Side-chain changes in a minibinder against a Gracilibacillus SpoOB domain

The target is the SpoOB alpha-helical domain-containing protein from Gracilibacillus.

Target sequence: MKDSEVVELLRHYRHDSLNDLQLVNGYLQLGKLDKVEAKMKEMVEKAAEERKLDHLNLPKSMLWILQKNWFTNNLNLTYKIHVEDNVEASDTLLCDELETLFVLLEDSQKEYQEYHATINFYDIKSNSLQVIIQVSGDWHHVASLPSKIKQLPFIMSVEIVKNEIIIKWIV

Starting binder: MSKKEIDKISDEYLAELERLDKLLEDEEDSLSPDYDKIDRLNDEFEDVVGERMKFFKKVVENN

A model of the two together, with the target as the first chain:
Amino acid sequence: MKDSEVVELLRHYRHDSLNDLQLVNGYLQLGKLDKVEAKMKEMVEKAAEERKLDHLNLPKSMLWILQKNWFTNNLNLTYKIHVEDNVEASDTLLCDELETLFVLLEDSQKEYQEYHATINFYDIKSNSLQVIIQVSGDWHHVASLPSKIKQLPFIMSVEIVKNEIIIKWIV
Amino acid sequence: MSKKEIDKISDEYLAELERLDKLLEDEEDSLSPDYDKIDRLNDEFEDVVGERMKFFKKVVENN
Repeated sequence: MKDSEVVELLRHYRHDSLNDLQLVNGYLQLGKLDKVEAKMKEMVEKAAEERKLDHLNLPKSMLWILQKNWFTNNLNLTYKIHVEDNVEASDTLLCDELETLFVLLEDSQKEYQEYHATINFYDIKSNSLQVIIQVSGDWHHVASLPSKIKQLPFIMSVEIVKNEIIIKWIV
Repeated sequence: MSKKEIDKISDEYLAELERLDKLLEDEEDSLSPDYDKIDRLNDEFEDVVGERMKFFKKVVENN
């Protein structure tokens, strides 16, 4: 990773921290101690989840997730790590699969709309890594979108539940 | 500790974080950034964040 990319990464981390602490300061000034406590818990939990993502030892995929969320204005991307044992997964393959899927999703997006995605990682039998992604938003051609996604060779299942598209595969 | 004292200490921590952020932004946006200085300032920023989180924890626990 180039020095300029590291600096930009650290700048984003720093600004996220400063924004959170500015909110805490505001709640404290207003005497809203319940909100102070809730925000502090959120900050701790976010840091813990990030450490779990780092511990997967998938650095290309981790960087892709962080950069996607920071640099995609119309996407709120979060992640949850449900992995308790070591997993053996190709980092390059996962990174390419994520990019391929999200390019397809972006082609179906409408202008001036906000999209939300949660990437869930699970360990399954034989130390395999399962990926389950929940995506929501207002899509072009929503009726045909699951079929387009399912045509990707790595995708195992695609479902629409309420207003979410649920996409699953094993790396 | 009084609310006035708590607010003052909290404002002092935030002001220090904003000062460090300004120093970092100036160096990061310079024509020839000093990456050792940036690393050192980021470490200082994280230290102040840690101290401020400890302070907030004490405030919440004592109420």

All structures and effects described here are computed predictions, and real binding may differ.

Step 1. N63V is predicted to be neutral. The binder's last residue lies just beyond helix 2, against target L33, and valine keeps that contact. Binder N42 also picks up target L10. A hydrophobic side chain might seem the better partner for leucine, but a chain end is probably too mobile to profit from it. The starting design remains the parent.

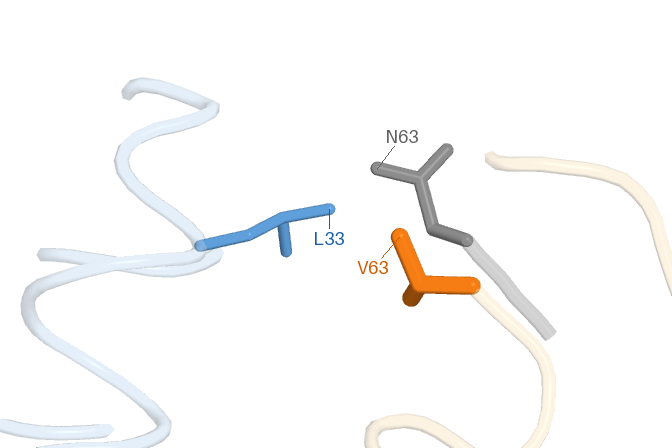
N63V beside target L33, with the old side chain in gray, the new one in orange and target residues in blue. These views use one predicted model apiece and draw its polar contacts as dashes; a bond that most other predictions lack is treated as absent in the text.

Step 2. F45E is expected to hurt, and F45 stays. This phenylalanine on binder helix 2 rests against target R14. Glutamate still touches the arginine but makes no salt bridge, despite the complementary charge. Arginine offers a long aliphatic stem and a flat face as well as a charge, and the likely loss is the broad nonpolar surface that covered it.

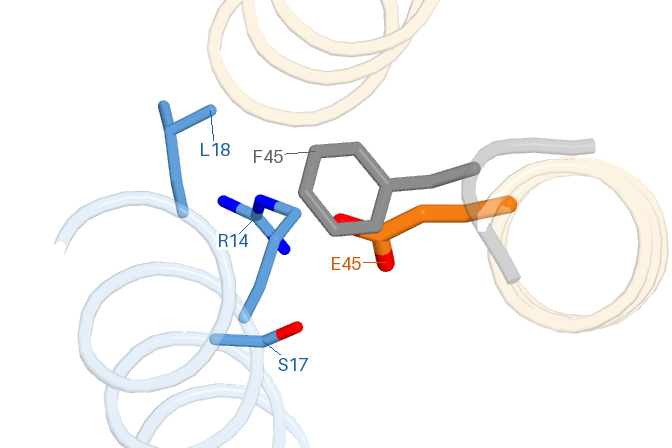
F45E with target R14, S17 and L18.

Step 3. K57L is expected neither to help nor to hurt. Lysine on binder helix 2 only grazes target M40, whereas leucine settles against it. The pairing is chemically sensible, but binder M53 and F56 already contact that methionine, so there may be little left to gain. The parent keeps K57.

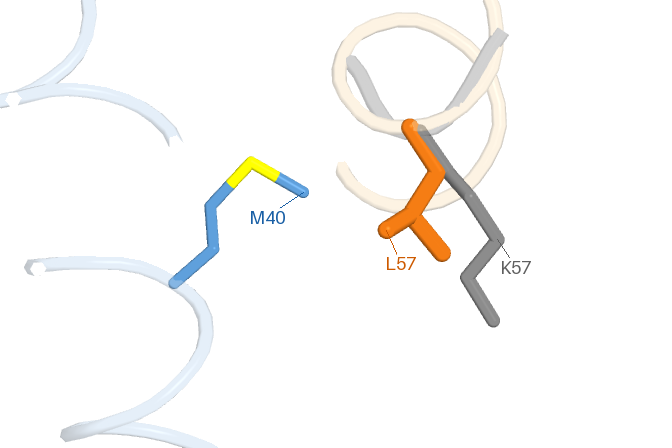
K57L next to target M40.

Step 4. F45W comes out level with the parent and is not adopted. Tryptophan preserves the contact with target R14 and extends to target L18. Set beside the glutamate result, this suggests that a large, mostly nonpolar ring suits the position, with phenylalanine already supplying enough surface.

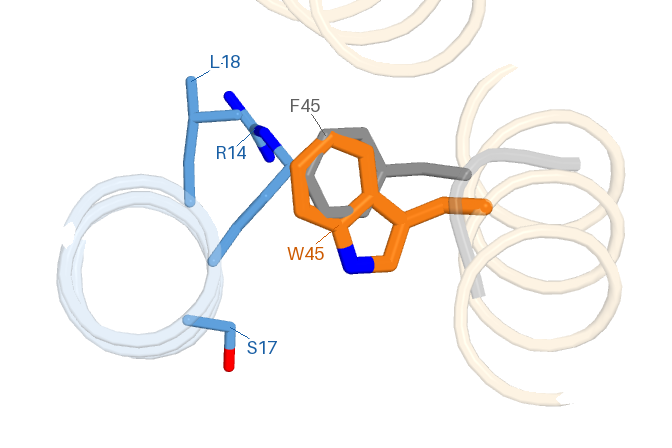
F45W alongside target R14, S17 and L18.

Step 5. For D11N, the prediction is no real difference. Aspartate on binder helix 1 hydrogen-bonds to target N25 and Q29, and asparagine does the same, while binder N42 gains a contact with target L10. Both hydrogen-bond partners are uncharged amides, which probably explains why the negative charge is dispensable. D11 is retained.

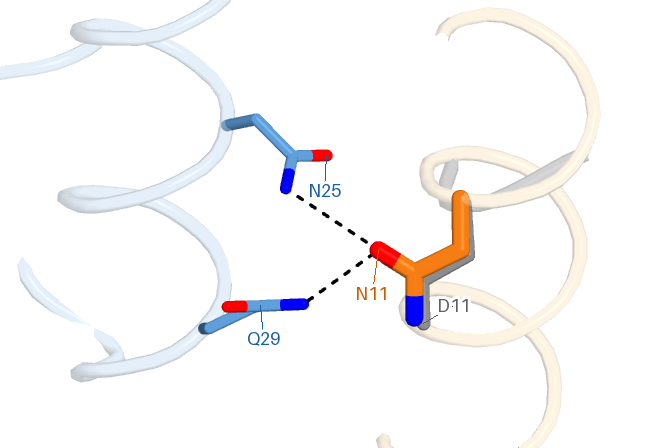
D11N with target N25 and Q29.

Step 6. F56L is predicted to stabilize the complex, and it becomes the new parent. Phenylalanine on binder helix 2 touches target V24, L28 and M40. Leucine keeps only M40, and binder R52 also loses its side-chain packing with target L21. The contacts alone therefore do not explain the gain. One possibility is that the rigid ring fits this hydrophobic patch awkwardly, and a smaller side chain lets the helices sit together more comfortably.

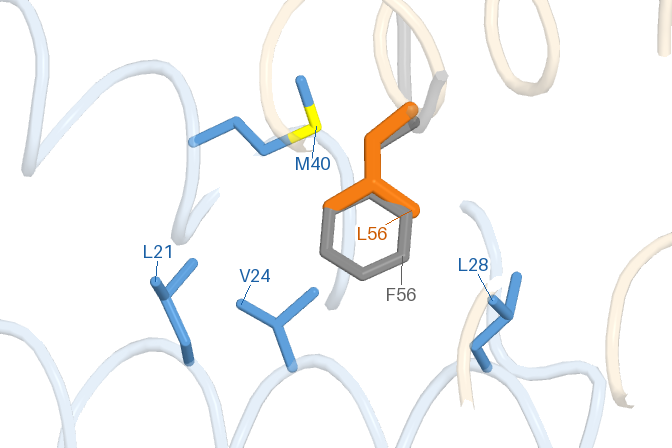
F56L among target L21, V24, L28 and M40.

Step 7. E18K is predicted to be neutral relative to the new parent. Glutamate on binder helix 1 lies against target L18 and hydrogen-bonds to target Q22. Lysine touches both without the hydrogen bond, and binder R52 regains target L21. Tolerance of a charge reversal suggests that neither the acid nor its bond contributes much here. The change is not kept.

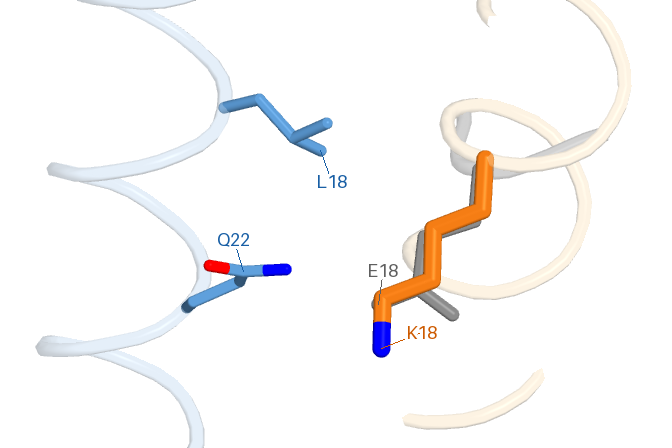
E18K beside target L18 and Q22.

Step 8. With I38L, no appreciable effect is expected, so isoleucine stays. In the parent, this helix 2 residue of the binder sits against target V7. Leucine has the same volume but branches farther from the backbone, and it hardly reaches the valine. That small hydrophobic contact appears to carry little weight on its own.

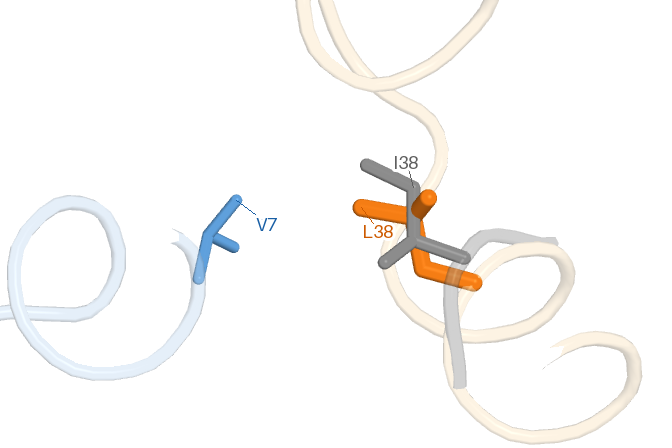
I38L near target V7.

Step 9. F45H is predicted to be strongly deleterious and is discarded. Phenylalanine covers target R14, but with histidine the binder can no longer be placed reliably, so there are no new contacts to interpret. Histidine is aromatic, yet smaller and much more polar than phenylalanine or tryptophan. Taken with glutamate, it suggests that position 45 needs hydrophobic bulk, and that a ring alone is not enough.

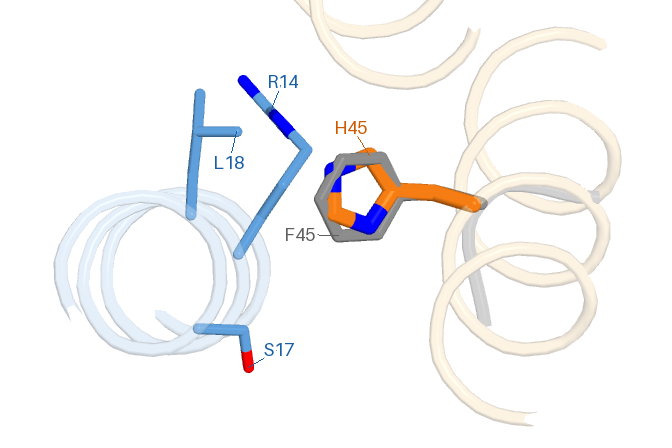
F45H laid onto the parent's pose, with target R14, S17 and L18.

Step 10. D7Q is neither superior nor inferior by the score. Aspartate on binder helix 1 simply touches target Q29. The longer glutamine also reaches target L28 and hydrogen-bonds to target N25 and the backbone of Q29, and binder R52 recovers target L21. Meanwhile, binder K3 and D11 lose their hydrogen bonds to target Q29, and binder I6 loses target L28. Glutamine seems mainly to take over its neighbors' work, and the parent keeps D7.

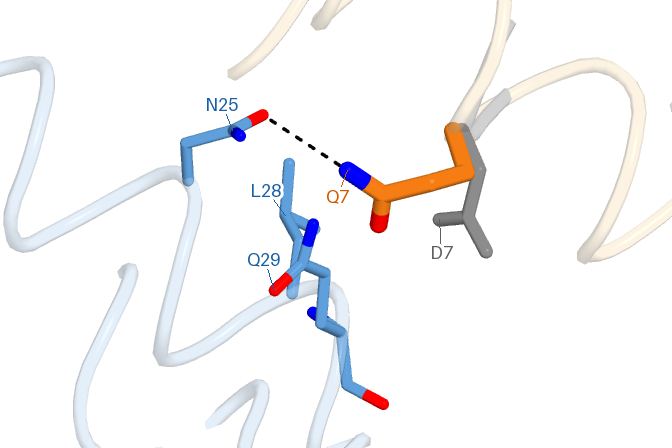
D7Q with target N25, L28 and Q29.

Step 11. E18H is not expected to shift the stability of the complex. Histidine preserves the hydrogen bond to target Q22 but gives up target L18, which binder F45 now touches. Binder R52 again meets target L21. Keeping the hydrogen bond does no better than losing it with lysine, consistent with an undemanding position. E18 stays.

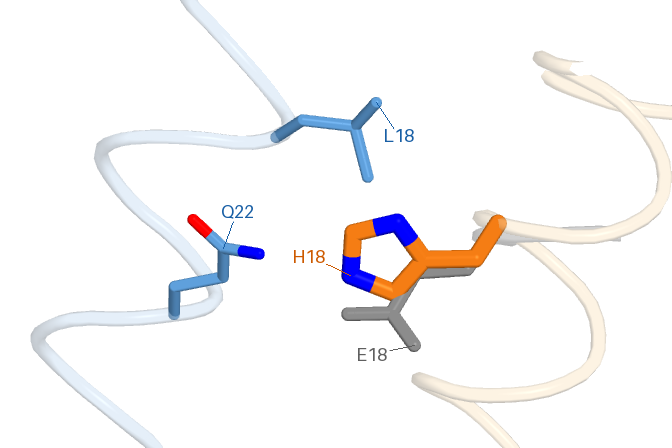
E18H next to target L18 and Q22.

Step 12. E18R is likewise predicted to be neutral and is set aside. Arginine leans on target Q22, with neither the hydrogen bond nor the target L18 contact that glutamate makes. The contact between binder R52 and target L21 returns here too, without evident benefit. Acidic, basic and imidazole side chains all appear acceptable at position 18.

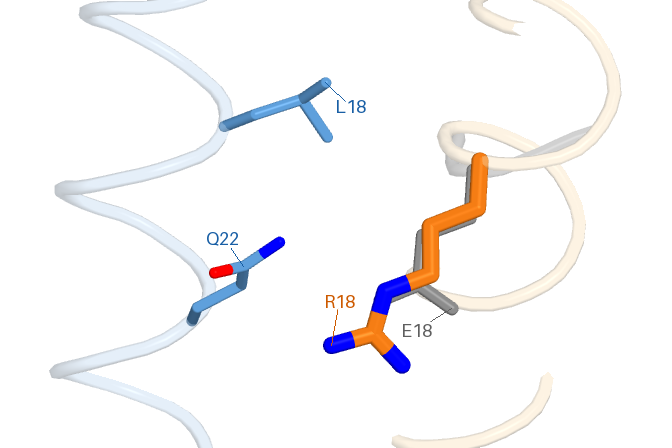
E18R alongside target L18 and Q22.

Step 13. K57M leaves the predicted stability essentially where it is. Flexible, nonpolar methionine makes a firmer contact with target M40 than lysine's glancing one. As with leucine, that brings no advantage, even now that binder residue 56 is smaller. Position 57 is probably peripheral to the hydrophobic contact, and it remains lysine.

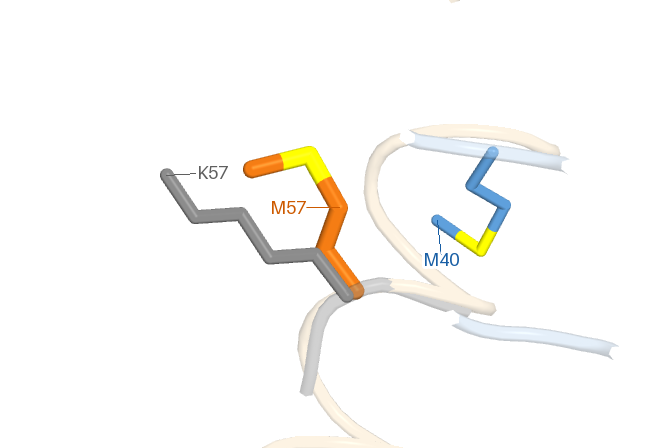
K57M beside target M40.

Step 14. E28Y is predicted to destabilize the complex severely, so E28 is kept. This glutamate on binder helix 1 lies against target V7 and R11 and forms salt bridges with target R11 and R14. Tyrosine retains the packing but cannot form the bridges. Binder E25 gains a bridge to target R14, evidently without making up the loss, while binder Y35 and I38 lose target D3 and V7, respectively. The likely cause is the missing charge, a bulky ring disturbing this end of the interface, or both.

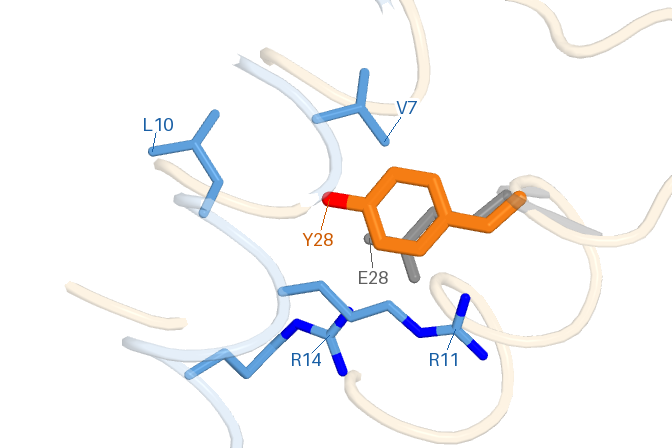
E28Y among target V7, L10, R11 and R14.

Step 15. D21N is expected to make little difference. Aspartate on binder helix 1 forms a salt bridge with target R14, hydrogen-bonds to target H15 and touches target L18. Asparagine keeps the leucine contact, loses the histidine and holds the arginine through a hydrogen bond. A neutral polar group may suffice because binder E28 still pairs with that arginine. The parent is unchanged.

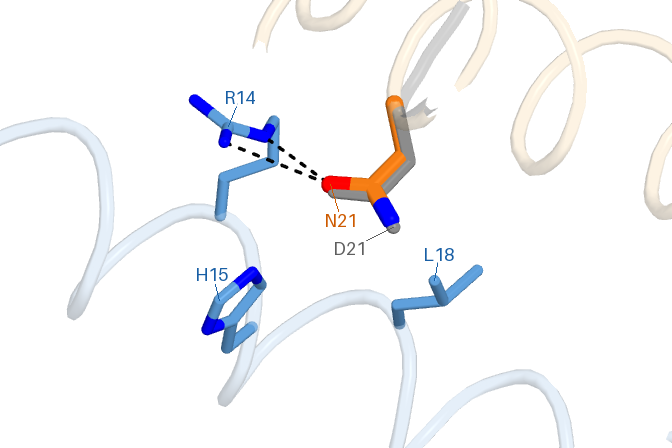
D21N with target R14, H15 and L18.

Step 16. E25G, which removes a side chain altogether, is predicted to be neutral. Glutamate on binder helix 1 makes a salt bridge with target R11 and a hydrogen bond to target H15, whereas glycine only brushes target R11 and R14. Binder E28 and D29 also pair with target R11, so the lost bridge is plausibly redundant. Glycine generally weakens helices and offers no gain here, and E25 is retained.

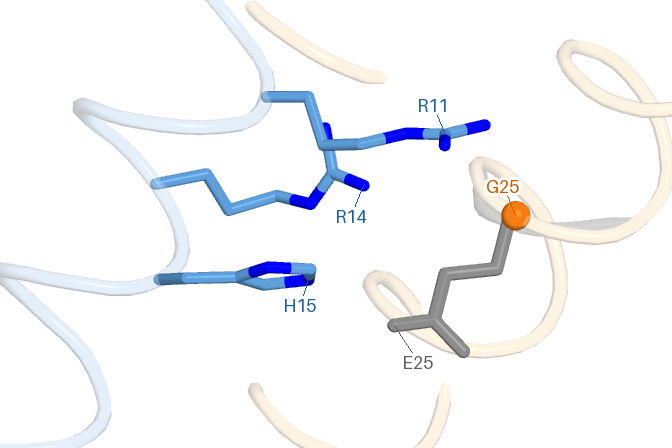
E25G near target R11, R14 and H15.

Step 17. R52M is predicted to be beneficial, and it joins F56L in the parent. Arginine on binder helix 2 hydrogen-bonds to target N25 and to the backbone of target L21. Methionine gives up those bonds and rests against L21 instead. Burying a charged group is costly, so a flexible nonpolar chain probably suits this spot better, and binder S10 and D11 still provide partners for target N25. Merely touching L21 seems insufficient, since arginine does so in several neutral variants.

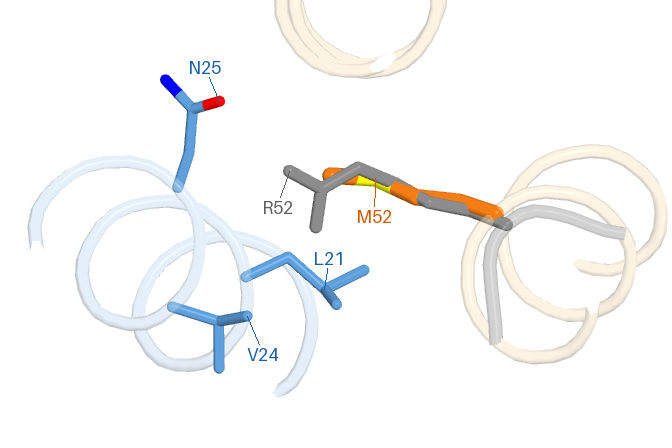
R52M with target L21, V24 and N25.

Step 18. E28D is expected to perform about as well as the updated parent and is not carried forward. The shorter acid keeps its contact with target V7 and its salt bridge to target R14 but lets go of target R11. Binder E25 adds a bridge to target R14. The contrast with tyrosine suggests that a modestly sized acid is what suits position 28, and that it need not reach both arginines.

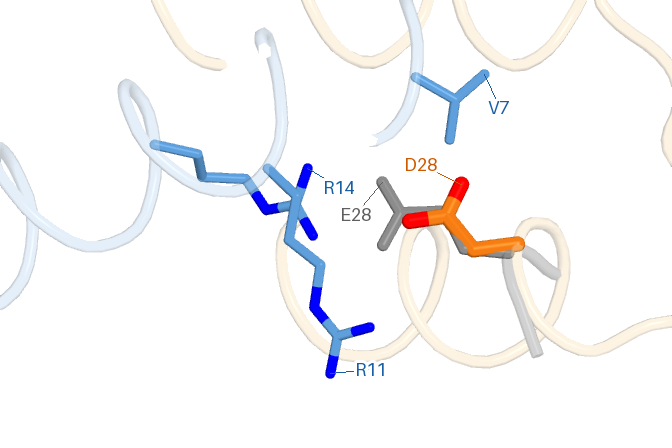
E28D beside target V7, R11 and R14.

Step 19. D29P has no clear predicted effect, and D29 stays. Aspartate at the end of binder helix 1 forms a salt bridge with target R11, while proline makes no lasting contact with the target. Binder E25 again picks up target R14. The neighboring acids probably cover the loss, and proline may be tolerated because the helix is already ending.

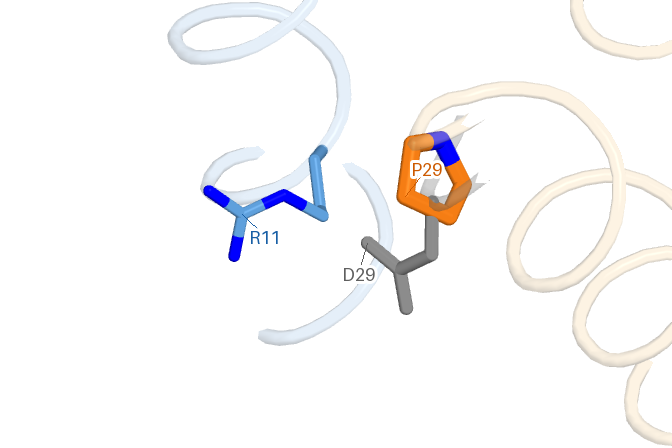
D29P near target R11.

The best design is F56L+R52M, which is far superior to the start by the score and has a confidently predicted interface.

Final binder: MSKKEIDKISDEYLAELERLDKLLEDEEDSLSPDYDKIDRLNDEFEDVVGEMMKFLKKVVENN

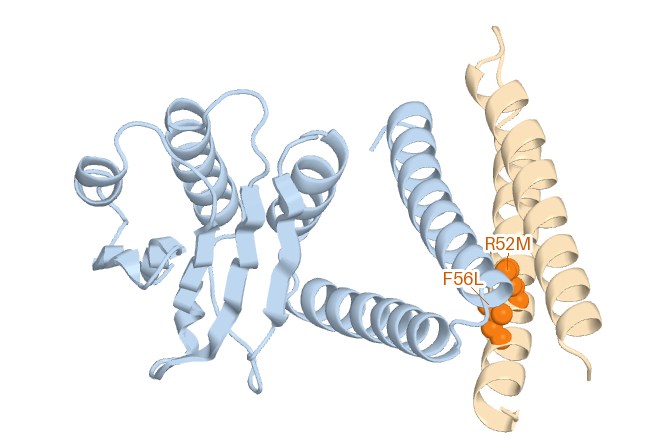
The final complex, with the target in pale blue, the binder in pale orange and the changed side chains, M52 and L56, as orange spheres.

The predictions favor a binder whose second helix presents well-fitting nonpolar side chains to the target's hydrophobic surface. That means methionine over arginine at binder position 52, against target L21, and leucine over phenylalanine at 56, against target M40. Both preferences hold despite lost contacts, so fit appears to matter more than how much a residue touches. Binder V49, M53 and V60 complete this face in the model, although their importance is untested.

Around target R11 and R14, the predictions favor a large hydrophobic ring at binder position 45, either phenylalanine or tryptophan, and an acid at 28, either glutamate or aspartate. The changes to avoid are glutamate and especially histidine at 45, and tyrosine at 28. The acids at binder positions 21, 25 and 29 can each be spared, but nothing shows that they can all go together.

The remaining positions tested are more forgiving. Polar substitutions at binder positions 7, 11 and 18, facing target Q22, N25 and Q29, are predicted to be neutral, as are leucine at 38 and added hydrophobicity at 57 or 63. What the predictions favor is the ring and the acid by the target's arginines, together with flexible, uncharged packing against its L21 and M40.